Mutations in a minibinder against an HPF/RaiA family protein

An arginine at the middle of a helical row of arginines, beside an exposed strand edge, marked the binding site. The target was an HPF/RaiA family ribosome-associated protein from a Planctomycetota bacterium, and the binder had 83 residues. All structures were computed, and every verdict on binding was a prediction rather than a measurement.

Target sequence: MQENTMDIRIITRHLERTQELVDLATRRAGFAFARFDALVRGLEIRLDDTNGPRGGQGIACLARVHLANGGSMLVEASASSPEEGIARSISRLSGRVRRLATRRHEH

Starting binder sequence: MKAFVYDENDEVLFEKDFEEKSEDDLRRIIIEAAKKLGYSSSDAEKLADRFVKRYGEEPNVKSVEFVFPDEAGAEFYFEIEEV

The predicted pose of the binder on its target:
Amino acid sequence: MQENTMDIRIITRHLERTQELVDLATRRAGFAFARFDALVRGLEIRLDDTNGPRGGQGIACLARVHLANGGSMLVEASASSPEEGIARSISRLSGRVRRLATRRHEH
Amino acid sequence: MKAFVYDENDEVLFEKDFEEKSEDDLRRIIIEAAKKLGYSSSDAEKLADRFVKRYGEEPNVKSVEFVFPDEAGAEFYFEIEEV
């Protein structure tokens, strides 16, 4: 079965929420979390262009993964573009989830 | 709980266990980590405030990680993780 049951939400402020960004996040999250589907239930990525239309740098990216046990993991980073923010935050979160998975839930 | 600082290659630059009995324990460990890496007291306090805010907003947060550039623009990742 190749069905992805992970809920993925992209929320933007001060920048356009394009279909290209949604597709990018969906593909990256699908790849990054595919082997962890028993551990994760959802991913939320919030993007905010803190410099606005003045053309500066500073996309604030806040990403949260919701774990099956009811907990969450959170990463916040700045980036020079929304695409970079999505990629960086998913990479960091998947690394945190992988560390959790390799610990095998010690007693 | 454990506090970490990583570089962009996930190399551990700081690692220390601590007990969180109050908000102040969270602040102290973040300030200690930031100062050990050469950040000013002002920047260390700002980072600690961000951690306290995020841990206070949602129950069952297992880890929080922030990127926090130094004065030269080098990026370091500060993480608090529940064990």

The central arginine was target R96, flanked by R88, R92, R99 and R103. In the starting model, binder D10, E65, E75, E79 and E81 formed salt bridges along this row, while the binder's third strand paired with the target backbone at L74 and E76. Each candidate was made from, and compared with, the best design so far, termed the incumbent.

1. The mutation was F to I at position 66, in the binder's third strand, where the phenylalanine rested against target E76. The variant's predicted grip on the target loosened greatly. No reliable bound arrangement emerged. Isoleucine generally suits strands, so the contacts offered no clear cause, although its smaller volume may have mattered in these surroundings.

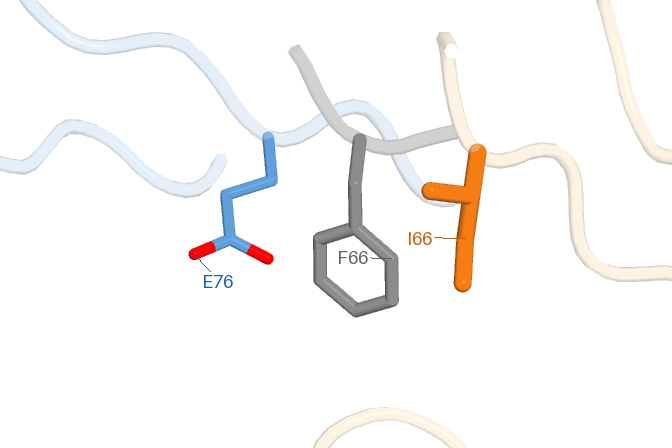
F to I at position 66 near target E76, with the old side chain gray, the new one orange and target residues blue. Dashes in these pictures mark polar contacts in a single prediction; the description keeps to bonds found in a majority of the models.

2. This candidate combined E to D at position 8, a loop site without steady target contact, and S to L at position 63, whose backbone hydrogen-bonded to target L74. Together they greatly weakened predicted binding. The complex could not be modelled with confidence, and neither mutation could be blamed separately.

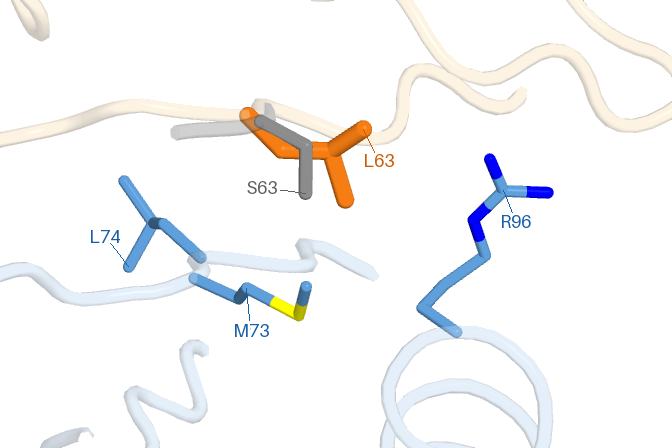
S to L at position 63, with target M73, L74 and R96.

3. The mutations were E to Q at position 58 and E to S at position 79. Binder E58, in a loop, formed a salt bridge with target R64, and E79, in the fourth strand, with R96 and R99. In summary, the pair was a predicted setback. The binder's placement became uncertain, plausibly because both mutations removed negative charge facing arginines.

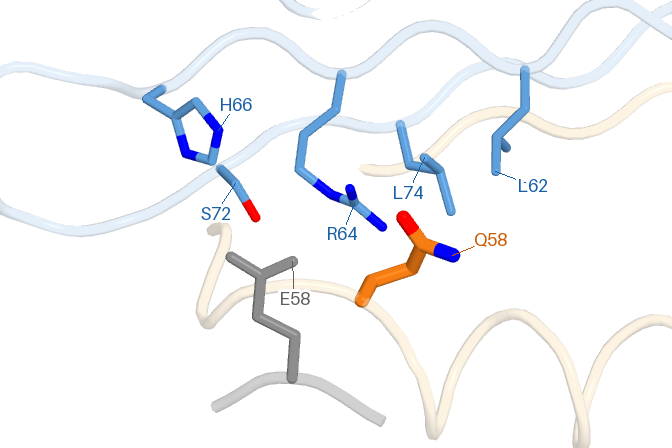
E to Q at position 58, overlaid on the earlier design's pose, with target L62, R64, H66, S72 and L74.

4. Here D to E at position 10 accompanied E to K at position 81. The loop aspartate paired with target R92 and R96, and the fourth-strand glutamate with R99 and R103. In short, much worse binding was expected. No dependable complex was obtained. A lysine facing arginines suggested repulsion, though the longer acid at position 10 could also have contributed.

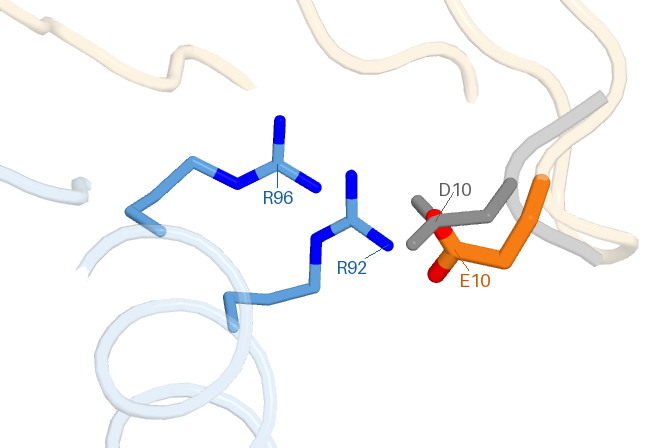
D to E at position 10, overlaid on the earlier design's pose, with target R92 and R96.

5. This candidate joined S to L at position 63 with E to D at position 81. The serine's backbone bonded to target L74, and the glutamate reached R99 and R103. The modelled grip loosened sharply. The binder had no trustworthy placement. Aspartate kept the charge but perhaps lacked the reach, an effect not separable here from that of the leucine.

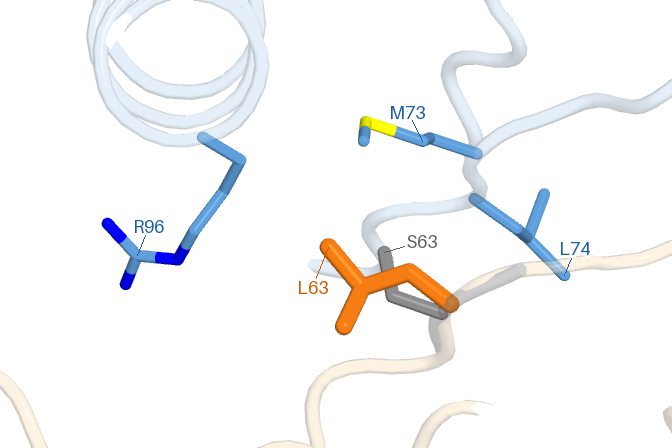
S to L at position 63, shown with target M73, L74 and R96.

6. The mutations were R to F at position 54 and E to D at position 79. Binder R54, in the second helix, lay against target L74 and paired with E76, while E79 engaged R96 and R99. These changes weakened predicted binding severely. The bound geometry was unresolved. Phenylalanine could not form a salt bridge and aspartate shortened the acid's reach, so either might have been responsible.

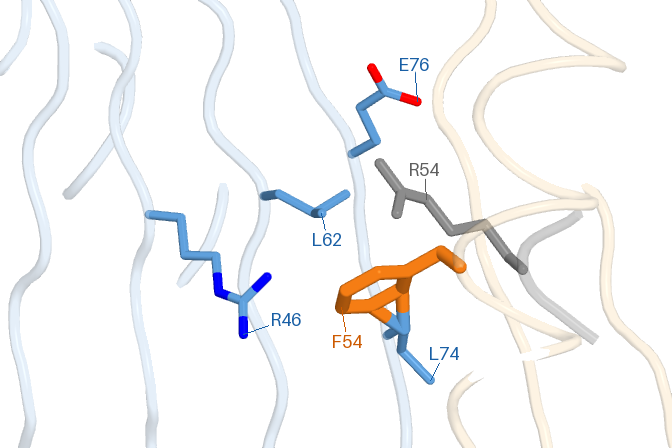
R to F at binder position 54, with target R46, L62, L74 and E76.

7. Y to A at position 6 was tested with F to S at position 66. The first-strand tyrosine lay against target R96 and hydrogen-bonded to R96 and R99; the phenylalanine touched E76. Overall, this was a large predicted setback. No convincing complex formed in the model. Replacing both rings with small side chains may have stripped packing from the interface or the binder's own fold.

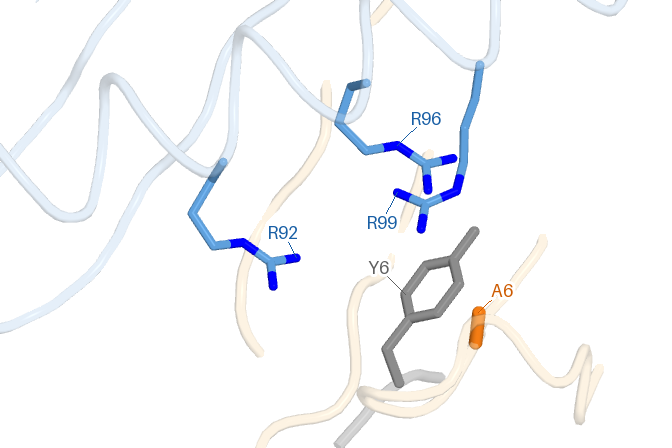
Y to A at position 6, with target R92, R96 and R99.

8. The mutation was V to Q at position 67, where the third-strand valine touched target A77 and made a backbone hydrogen bond with E76. In brief, much better binding was expected, and this candidate became the incumbent. Glutamine kept those contacts and added a hydrogen bond to the backbone of target S78. Binder E58 also gained contact with target L74, and binder S63 with M73. The longer, polar side chain probably secured the end of the strand pairing in a way valine could not.

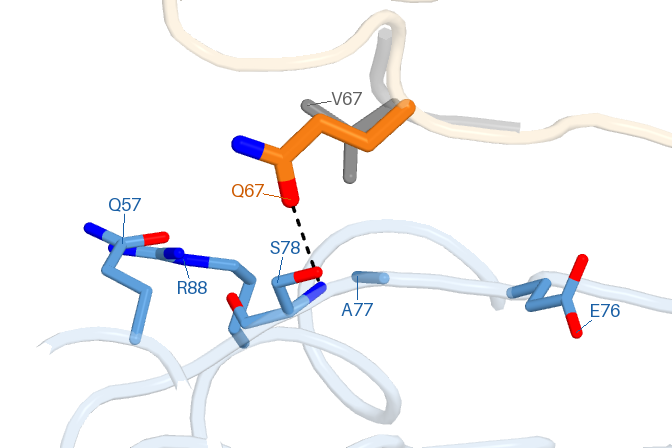
V to Q at position 67, with target Q57, E76, A77, S78 and R88.

9. The mutation was R to H at position 54. In the incumbent, this binder arginine lay across target L62 and L74 and formed a salt bridge with E76. The predicted grip slackened greatly. Histidine retained only the L62 contact. Binder E58, K62 and S63 lost contacts with target L74, L67 and M73, respectively, although binder E65 gained one with R96. Shorter and mostly neutral, histidine apparently could not both cover the leucines and reach the acid.

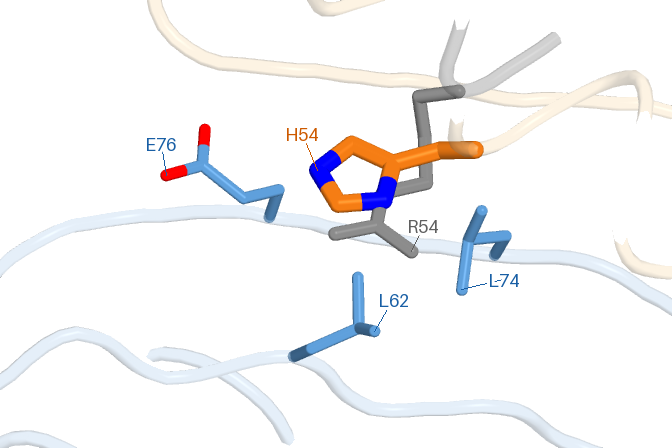
R to H at binder position 54, with target L62, L74 and E76.

10. This candidate carried E to T at position 19, a loop site with no persistent target contact. The mutation markedly weakened predicted binding. Threonine made no steady contact either, yet binder E79 and E81 lost their salt bridges to target R99. Local contacts did not explain this distant effect.

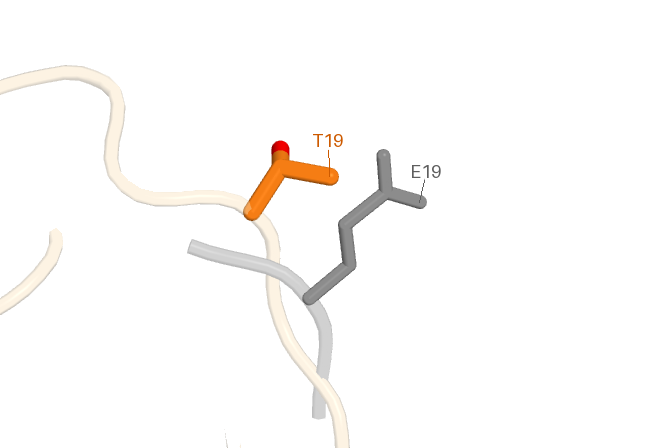
E to T at position 19, with no target residue close enough to draw.

11. Y to F at position 6 was combined with E to D at position 8. The tyrosine rested on target R96 and hydrogen-bonded to R99, whereas the glutamate had no stable partner. On balance, the prediction was a setback. Phenylalanine packed against both arginines without the hydrogen bond, and D8 remained unengaged. Binder E79 gained packing on R96, while S63 lost contact with target M73. The missing hydroxyl was a plausible cause but was not tested alone.

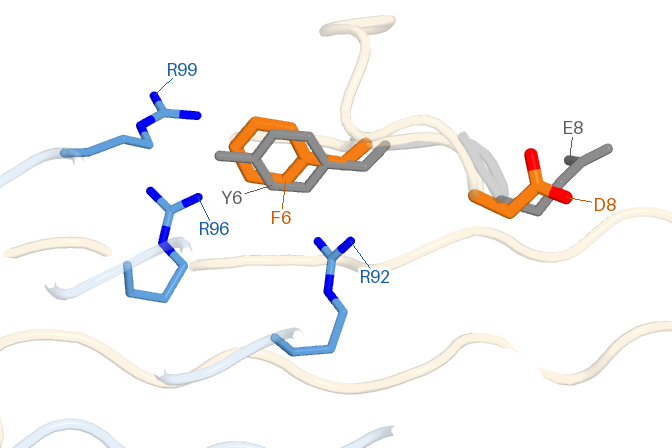
Y to F at position 6 and E to D at position 8, with target R92, R96 and R99.

12. The mutations were R to K at position 50 and F to I at position 66. In the incumbent, the second-helix arginine only grazed target E76, and the phenylalanine packed against it. Put briefly, better binding was expected, and both mutations were carried forward. K50 formed a salt bridge with E76, and I66 kept the packing. Binder E57 gained a salt bridge to target R64, while binder D10 lost its bridge to R96 and several packing contacts shifted. Because isoleucine alone had fared poorly in candidate 1, its effect seemed to depend on K50, Q67 or both.

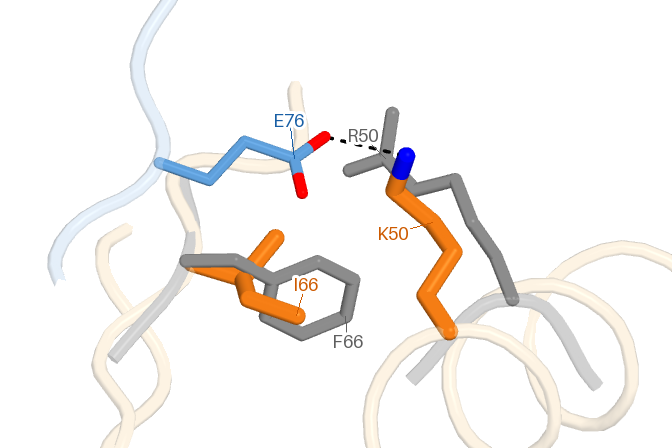
R to K at position 50 and F to I at position 66, with target E76.

13. This candidate paired D to N at position 7, a loop site lacking steady target contact, with S to L at position 63, whose backbone bonded to target L74. The computed grip tightened, making this the new incumbent. N7 stayed unengaged, while L63 kept the backbone bond and packed against target M73 and R96. Binder D10 regained its salt bridge to R96, though binder K62, E79 and E81 lost some packing. Leucine plausibly filled a nonpolar patch between methionine and the arginine's stem. It was never tested alone, however, and candidates 2 and 5 suggested that any benefit depended on the surrounding sequence.

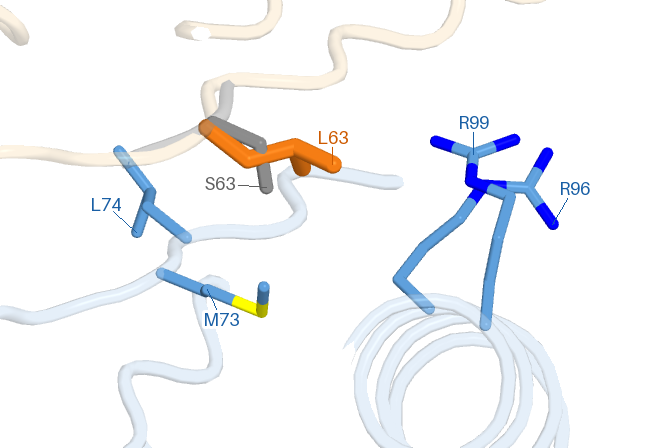
S to L at position 63, with target M73, L74, R96 and R99.

14. The mutations were G to A at position 73, a binder loop site with no lasting target contact, and E to Q at position 79, where the glutamate paired with target R96 and R99. The combination strongly weakened predicted binding. Q79 scarcely reached either arginine, binder A73 found no steady partner, and binder E65 gained contact with target V75. Lost charge was the likelier cause, although alanine might have strained the loop.

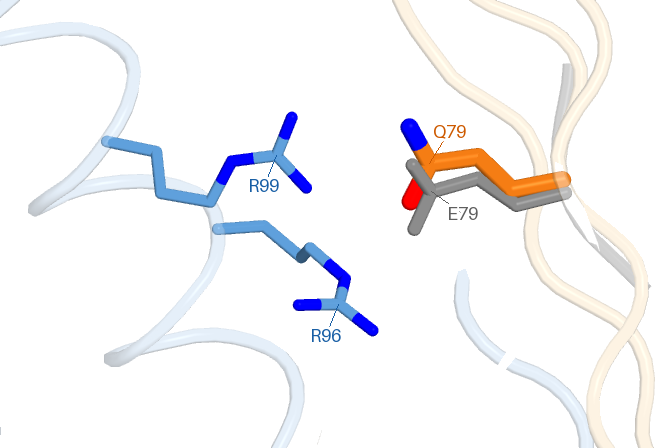
E to Q at position 79, with target R96 and R99.

15. The mutation was K to L at position 62, where the binder's loop lysine touched target G71 and made a backbone hydrogen bond with S72. In sum, the change was predicted to be about neutral, and the incumbent was retained. Leucine preserved both interactions, suggesting that they did not need the lysine's charge.

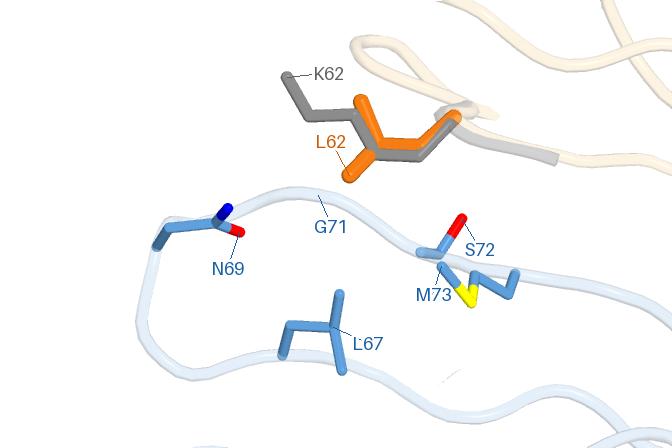
K to L at binder position 62, with target L67, N69, G71, S72 and M73.

16. The mutation was E to D at position 81, whose glutamate formed salt bridges with target R99 and R103. In short, far worse binding was expected. The model gave no credible bound arrangement. With the charge unchanged, the shorter side chain probably failed to reach the arginines, which could also have accounted for candidate 5.

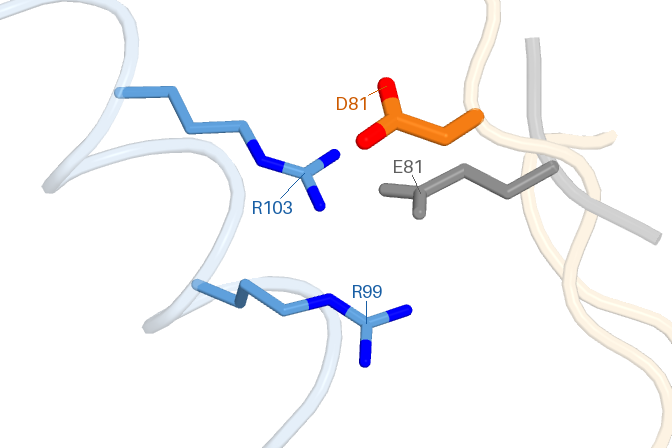
E to D at position 81, overlaid on the earlier design's pose, with target R99 and R103.

The best design overall was candidate 13, which carried N7, K50, L63, I66 and Q67. Its interface was modelled with confidence, and its predicted binding was far better than that of the starting design.

Final binder sequence: MKAFVYNENDEVLFEKDFEEKSEDDLRRIIIEAAKKLGYSSSDAEKLADKFVKRYGEEPNVKLVEIQFPDEAGAEFYFEIEEV

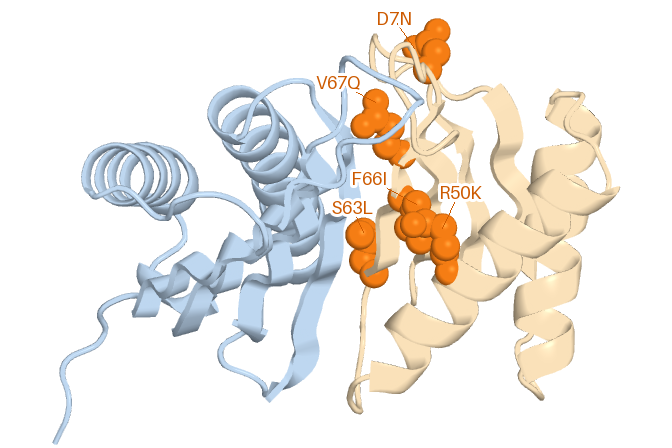
The whole final complex, with the target pale blue, the binder pale orange and side chains that differ from the start as orange spheres.

The predictions favored a binder that paired its backbone with target S72, L74 and E76 and presented acids to the arginine helix. Binder D10 and E65 served target R92 and R96, while E79 and E81 covered R96, R99 and R103, with tyrosine at position 6 alongside. On the other side of the paired strands, the models favored binder R54, long and positive, across target L62, L74 and E76. Binder K50 also met E76, and binder E57 and E58 met target R64.

The largest predicted gain came from glutamine at position 67, which reached the backbone of target S78. Leucine at 63 and isoleucine at 66 were favored only in company with other mutations, and binder position 62 accepted lysine or leucine. The predictions argued against shortening E81 or replacing binder R54 and, less directly, against altering E79 or Y6. The result at position 19 warned against assuming that residues away from the interface were free to change.